# Interface mutations in a minibinder against an Alkalispirochaeta protein

## Starting design

The starting design is a 64-residue helical minibinder that sits against strands and loops of a pre-peptidase C-terminal domain-containing protein from Alkalispirochaeta. All structures and outcomes here are computed, and none has been confirmed by experiment.

Target sequence: MRPLFTALVVVLLGTVQAHGQDWQLAPAYGDRQLSAGFLPDPHLVRVVAGGDVDLSQVGYQGFISEAPDFDLWYKAGDEGLTITVENASGGTVLLVNDPRGHWHFRSSSGGSPPLIRFPTPPEGLYNIWVGSLRRGTYPSASLVITEFYPYPR

Starting binder sequence: MTFAEEMQELTEIFVELLKKEDKKALKEFYKDFRALGYSKKEFKLLFKLQKALGVNIEVEDIIQ

Structure prediction before any mutation:
């Protein structure tokens, strides 16, 4: 049986200790509806990365909170969508569950931030986690959501 | 400078040039925008600000 997410009220200064795959939790840094062509672009969310959920349990790297850091309700148009991290004070990872239920993961490496690009982004809900690379670290970071291509193409 | 910082600055400059309806400066902005690695399509995405500002400039007049 696949885990279900359960919505849960999360205090910003507290930690959620329960294993999150069975629960739908409210996103710690809020949610936003963005329609293609949104302004301002990029959309920025300031977060503290990290948490107690060890992603090695599912074959990835890093540590996330049980609840998503941010939920994006995206109304798609003809543009691509990029989700990335900037100005992190330490190593980060990015985990996204897209509207079709597919998981996407990237870690920072070689000075490059984690970046997930959707050339043809599906419309709907994106659950977004910004994790830390190392257990017990909590880097500050900016979550970046954009229809531009942030780096050389 | 991060992408977000760069894009915020570019957007501020672009909005000011649009408000002035300064086509000559907009053509120079487009050249600089392209030199930074952004595409023609991405410039058209910026031009969606035109509708919000009510200016009377066509993107085709700038990207030539």
């Amino acid at each position: 049986m696949r885990p279900l997410f359960t919505a849960l009220v999360v205090v910003l200064l507290g930690t959620v200790q329960a294993h999150g795959q069975d629960w739908q939790l409210a996103p710690a840094y809020g949610d936003r509806q963005l329609s293609a062509g949104f302004l301002p672009d990029p959309h920025l969310v300031r977060v503290v990365a990290g948490g107690d959920v060890d992603l090695s349990q599912v074959g990835y790297q890093g540590f996330i909170s049980e609840a998503p850091d941010f939920d994006l309700w995206y109304k798609a148009g003809d543009e691509g969508l990029t989700i990335t991290v900037e100005n992190a004070s330490g190593g980060t990872v990015l985990l996204v569950n897209d509207p079709r239920g597919h998981w996407h993961f990237r870690s920072s490496s070689g000075g490059s931030p984690p970046l997930i690009r959707f050339p043809t982004p599906p419309e709907g809900l994106y659950n977004i986690w910004v994790g830390s690379l190392r257990r017990g670290t909590y880097p500050s970071a900016s979550l970046v959501i954009t229809e531009f291509y942030p780096y050389p193409r | 400078m991060t992408f977000a910082e760069e894009m915020q600055e570019l957007t501020e400059i672009f909005v000011e040039l649009l408000k002035k309806e300064d086509k000559k400066a907009l053509k120079e902005f487009y050249k600089d925008f392209r030199a930074l690695g952004y595409s023609k399509k991405e410039f058209k995405l910026l031009f969606k600000l035109q509708k919000a500002l009510g200016v009377n400039i066509e993107v085709e007049d700038i990207i030539q």

The binder's N-terminus and helix 1 lie against target P42, L44, E86 and the stretch from V144 to P150. Helix 3 meets target L39, E79 and E147 to Y149, and the loop before it reaches target R153.

## F to Y at position 3

Binder F3, in helix 1, packs against target P42, V144, T146, F148 and P150, and its backbone hydrogen-bonds to target E86. The mutation seems to hurt predicted binding severely. No reliable pose emerges, possibly because this largely nonpolar pocket cannot accommodate an added hydroxyl.

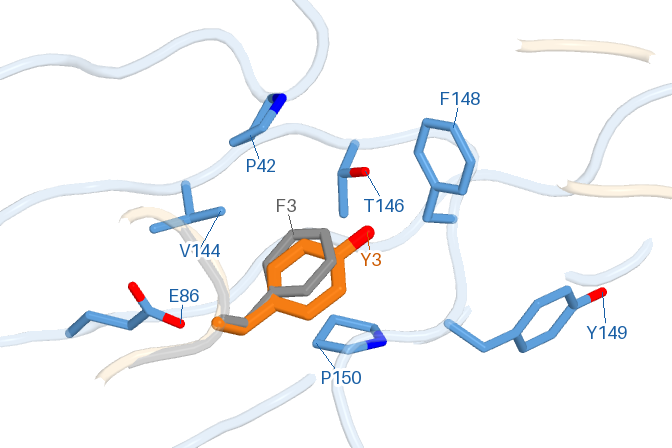
F to Y at position 3, overlaid on the earlier pose, with the old side chain gray, the new one orange and target residues including P42, T146 and F148 blue. Here and below, any dashes link polar atoms that lie close in one sampled model; the text counts only contacts that most of the models share.

## Q to N at position 50 and L to D at position 53

Neither binder Q50, in helix 3, nor L53, in the following loop, touches the target consistently. With both mutations, the target is predicted to find the binder a tighter partner, and this candidate becomes the best design so far. The new residues also make no lasting contact, so the interface does not explain the gain, and neither mutation can be credited alone.

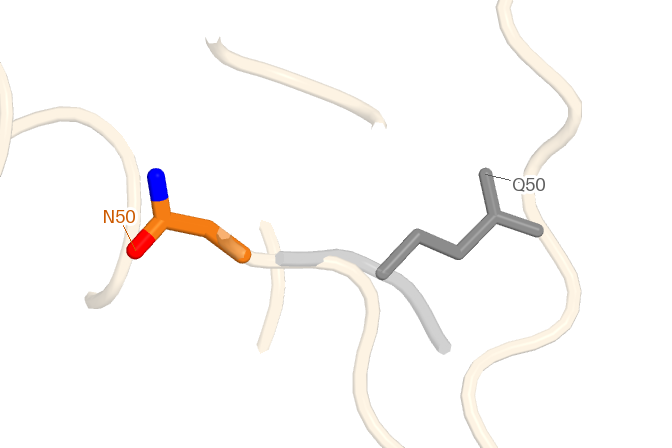
Q to N at position 50, with the old binder overlaid on the new pose and no target residue near enough to draw.

## M to F at position 7

Binder M7, in helix 1, rests on target P42 and F148. The computed verdict is worse, and methionine stays. The ring reaches the same partners, but binder F3 loses a backbone hydrogen bond to target Y151 and binder E42 stops packing on target Y149. A rigid ring may displace neighbors where a flexible chain adapts.

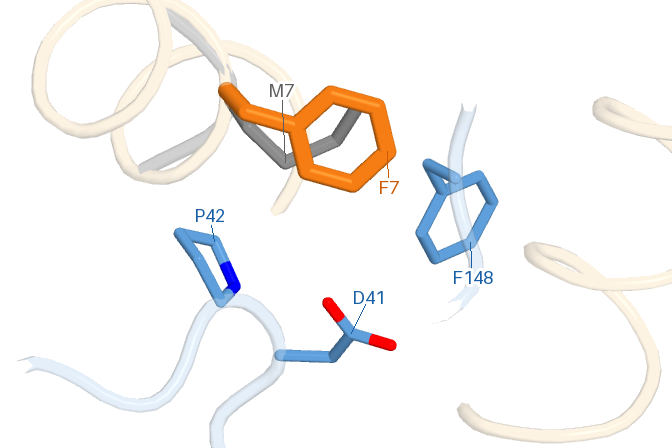
M to F at position 7, beside target D41, P42 and F148.

## T to V at position 2

Binder T2, just before helix 1, lies against target E86 and hydrogen-bonds to it. With valine here, the binder is expected to fall far short of the best design so far. The model finds no dependable pose. Valine has nearly the shape of threonine but no hydroxyl, which suggests that this position needs a polar group.

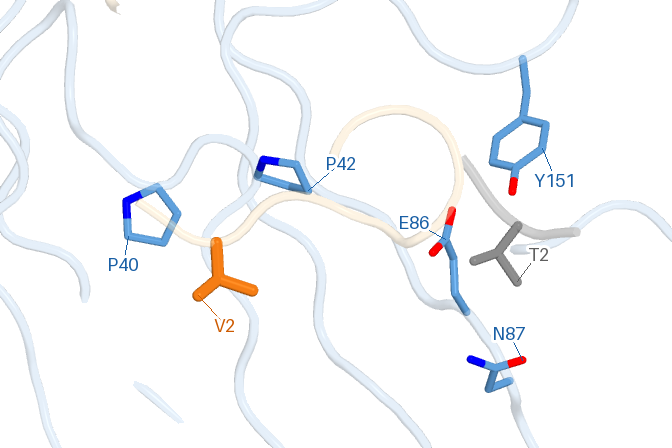
T to V at position 2, overlaid on the earlier pose near target E86 and N87.

## L to F at position 49

Binder L49, in helix 3, contacts target G37, L39 and F148. The mutation lowers predicted affinity and is dropped. The ring keeps target G37 and F148 but trades L39 for E147, which binder L45 no longer touches. Binder K41 gains contact with target Y149. Extra nonpolar bulk may be a poor match beside the acidic E147.

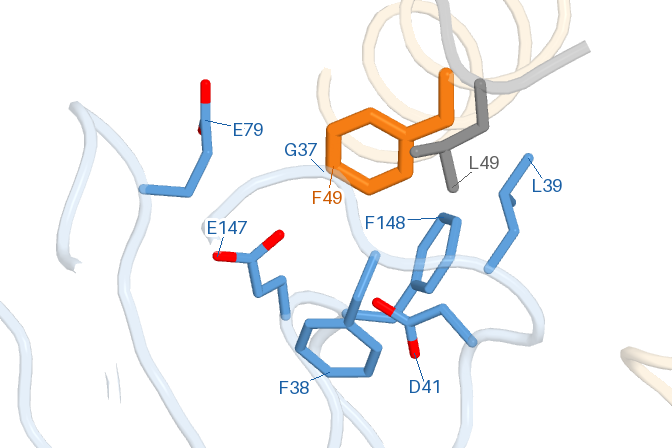
L to F at position 49, among target G37, L39, E147 and F148.

## M to V at position 7 and E to I at position 42

Binder M7 contacts target P42 and F148, while binder E42, in helix 3, lies on target F148 and Y149 and hydrogen-bonds to the Y149 backbone. Together, the mutations appear very damaging to modelled binding. The complex cannot be placed with confidence. Valine has less reach, isoleucine has no side-chain hydrogen bonding, and both are β-branched residues in helices, so either could be responsible.

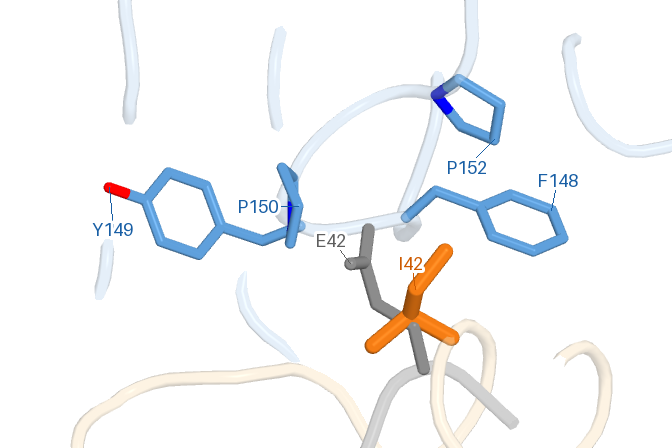
E to I at position 42, near target F148, Y149 and P150.

## L to K at position 49

Binder L49 makes only packing contacts, with target G37, L39 and F148. Given lysine here, the target is predicted to gain a much tighter partner, and the mutation is carried forward. K49 keeps those contacts, forms salt bridges with target D41 and E147, and hydrogen-bonds to the target F38 backbone. Its hydrocarbon stem probably stands in for leucine while its charged tip satisfies the acidic surroundings. The salt bridge to target R153 also passes from binder E6 to binder E42.

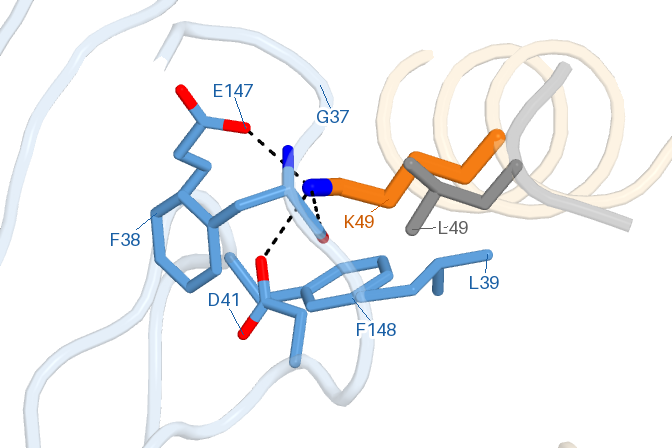
L to K at position 49, among target F38, D41, E147 and F148.

## F to H at position 3 and E to K at position 42

Binder F3 fills the pocket between target P42 and P150, and binder E42 engages target F148, Y149 and R153. The prediction for this pair is far worse. H3 loses the pocket contacts and touches target P152 instead, and binder T2 loses its hydrogen bond to target E86. Binder K42 gives up target Y149 and R153 for backbone bonds to P150 and P152. A more polar ring and a reversed charge are both plausible causes.

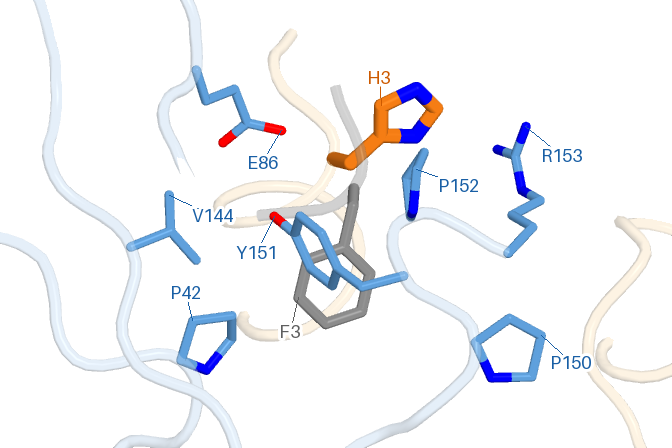
F to H at position 3, with target P42, E86, P150 and P152.

## E to H at position 42

Binder E42 packs on target F148 and Y149, bonds to the Y149 backbone and pairs with R153. As long as it carries histidine here, the binder is expected to trail the best design so far by a wide margin. H42 retains only target F148, and binder K48 loses its salt bridge to target E79. The ring probably cannot present a polar atom where the target backbone needs one.

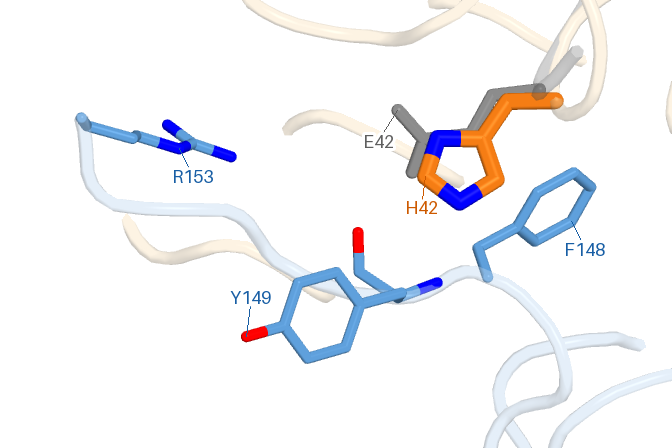
E to H at position 42, beside target F148, Y149 and R153.

## F to L at position 3

The ring of binder F3 spans target P42, V144, T146, F148 and P150. With leucine, predicted affinity falls sharply. L3 keeps the backbone bond to target E86 but packs only on T146 and P150. Binder Y38 and K41 find new contacts, while binder K48 loses its salt bridge to target E79. Hydrophobicity alone appears insufficient without the breadth of the phenyl ring.

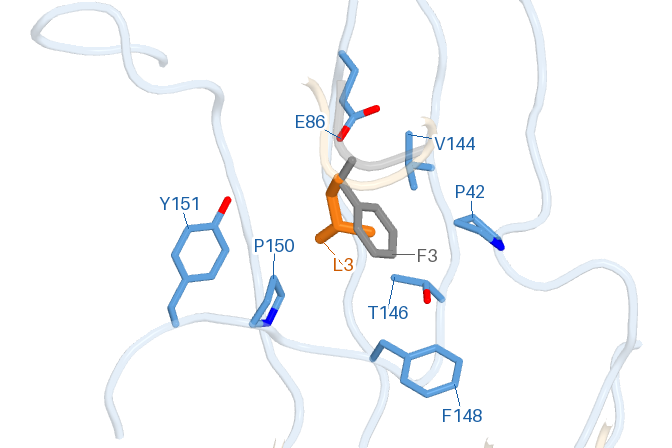
F to L at position 3, among target P42, T146, F148 and P150.

## E to K at position 12

Binder E12, in helix 1, has no persistent target contact. The charge reversal seems not to matter for predicted binding and is not kept. K12 also stays clear of the target, which probably explains the tolerance.

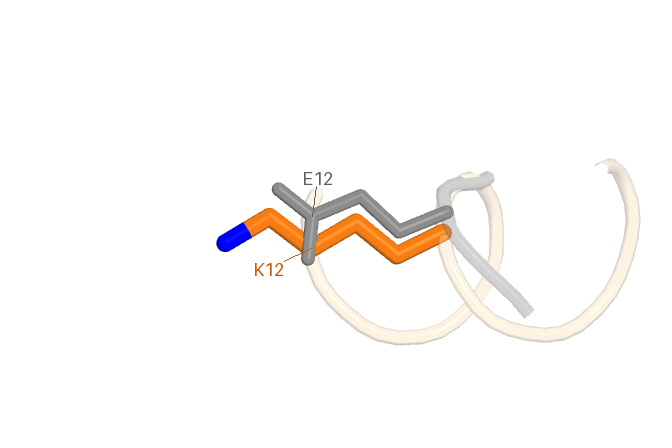
E to K at position 12, with no target residue close enough to show.

## E to N at position 42

Binder E42 holds target F148 and Y149 and forms a salt bridge with R153. With asparagine built in, the modelled partnership is tighter, and this candidate becomes the best design so far. N42 keeps the F148 and Y149 interactions and exchanges the salt bridge for a hydrogen bond to the R153 backbone. Binder E6 regains its salt bridge with R153, and binder S39 bonds to that residue backbone to backbone. In helix 1, A4 gains target P42 as F3 loses target V144. The short amide may let the target's C-terminal end settle closer.

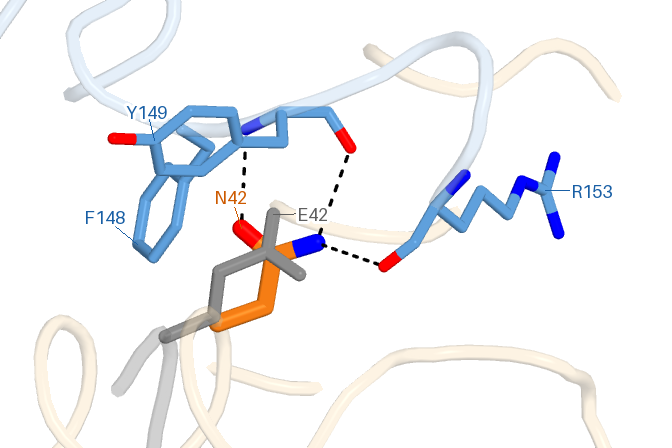
E to N at position 42, with target F148, Y149 and R153.

## Y to W at position 38 and K to P at position 49

Binder Y38, in the loop before helix 3, rests on target R153, while binder K49 bridges target D41 and E147 and bonds to the F38 backbone. The computed result is far worse. W38 still contacts R153, but P49 touches only target G37. Loss of the lysine's interactions and distortion of the helix by proline are likely causes, although a contribution from tryptophan cannot be excluded.

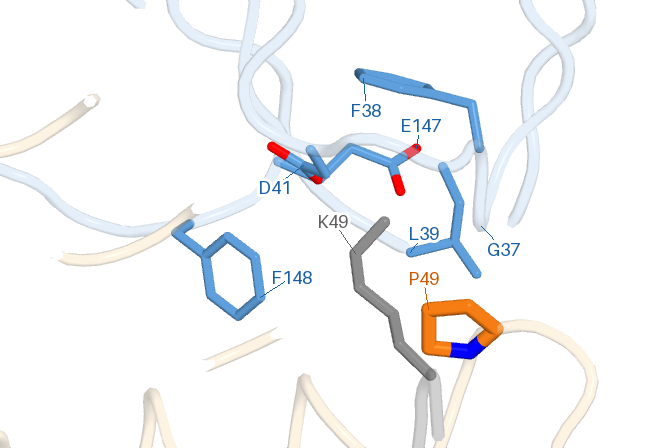
K to P at position 49, near target G37, D41 and E147.

## F to M at position 3 and L to F at position 45

Binder F3 contacts target P42, T146, F148, P150 and Y151, and binder L45, in helix 3, lies on target E79, E147 and F148. This candidate is expected to underperform the best design so far badly. F45 keeps the same partners, but M3 leaves the pocket for target P152 and R153, and binder Y38 and S39 lose contacts with R153. The vacated pocket fits the other results at position 3, though the mutations are not separated here.

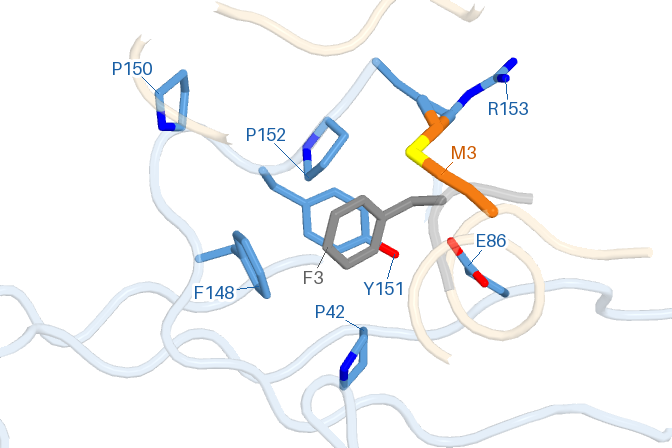
F to M at position 3, with target P42, F148, P152 and R153.

## N to Q at position 42

Binder N42 packs on target F148 and Y149 and bonds to the backbones of Y149 and R153. Lengthening it reduces predicted affinity, so asparagine stays. Q42 keeps the F148 and Y149 interactions, but both it and binder S39 lose their bonds to R153. The extra methylene probably puts the amide out of register.

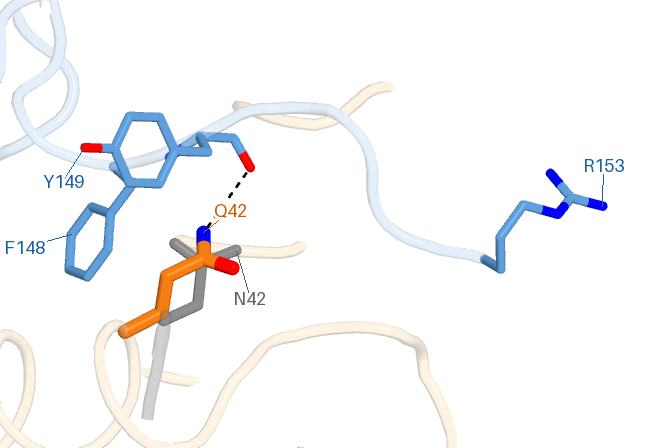
N to Q at position 42, alongside target F148, Y149 and R153.

## L to Y at position 36

Binder L36, in helix 2, only grazes target R153. The mutation appears to leave modelled binding about the same and is not adopted. Y36 makes equally marginal contact, so the ring seems to add little.

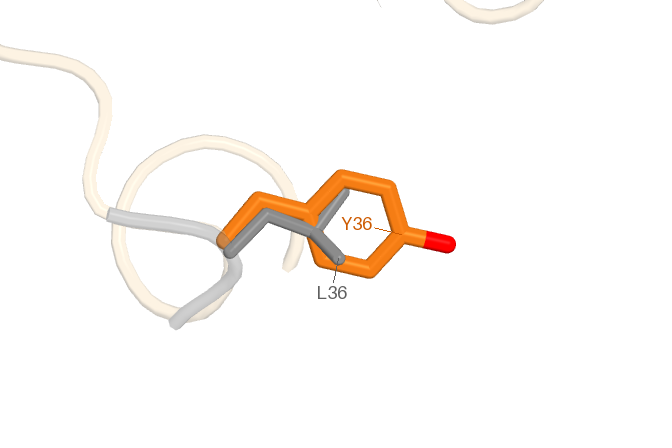
L to Y at position 36, with no target residue within drawing range.

## T to N at position 2

Binder T2 packs against and hydrogen-bonds to target E86. With asparagine, the target is predicted to find an essentially unchanged partner, and threonine is retained. N2 still rests on E86 but bonds to target N87, while binder A4 loses contact with target P42. Unlike valine, asparagine supplies a replacement hydrogen bond, which may explain the tolerance.

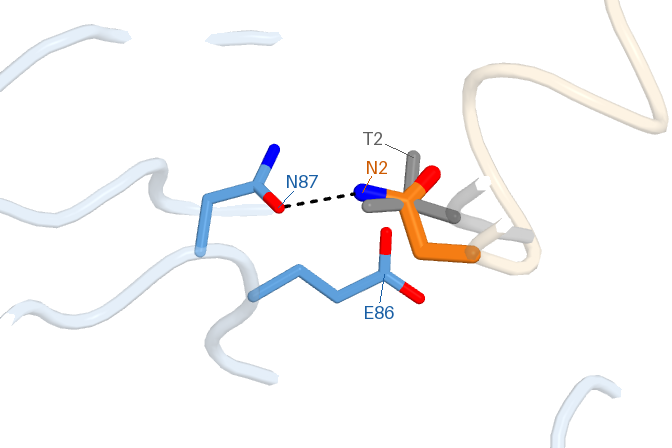
T to N at position 2, next to target E86 and N87.

## Final design

The best design overall combines N at position 42, K at 49, N at 50 and D at 53. Its interface is modelled with confidence, and it is predicted to bind far better than the starting design.

Final binder sequence: MTFAEEMQELTEIFVELLKKEDKKALKEFYKDFRALGYSKKNFKLLFKKNKADGVNIEVEDIIQ

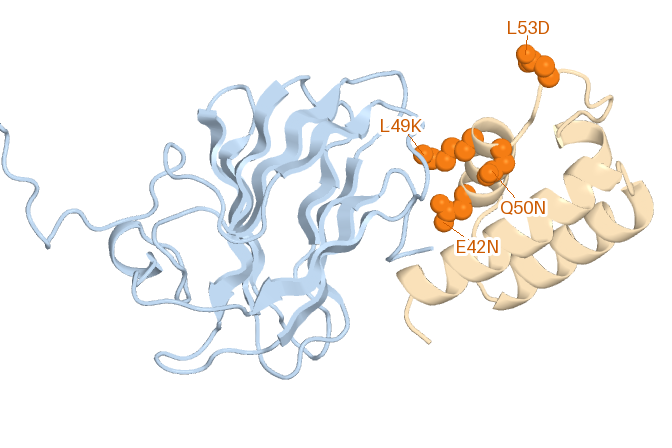
The final complex, with the target pale blue, the binder pale orange and side chains that differ from the start as orange spheres.

## What the target wants from a binder

The predictions favor a nonpolar center around target F148, contacted by binder F3, M7, L45 and L46. Position 3 needs phenylalanine, with tyrosine and leucine each causing a large predicted loss. Position 7 prefers flexible methionine to a phenyl ring.

Around this center, the predictions favor precisely placed polar groups. Position 2 takes a small hydrogen-bonding residue, threonine or asparagine, facing target E86 and N87. Position 42 does best with asparagine, which bonds to the backbones of target Y149 and R153, supported by binder E6, Y38 and S39 around R153. Position 49 favors lysine between target D41 and E147, while neighboring binder K48 pairs with target E79.

The predictions argue against replacing F3, removing the polar group at position 2, placing histidine or glutamine at 42, and giving up the positive charge at 49. Positions 12 and 36 tolerate the substitutions tried, and N50 with D53 helps as a pair for reasons the contacts do not reveal.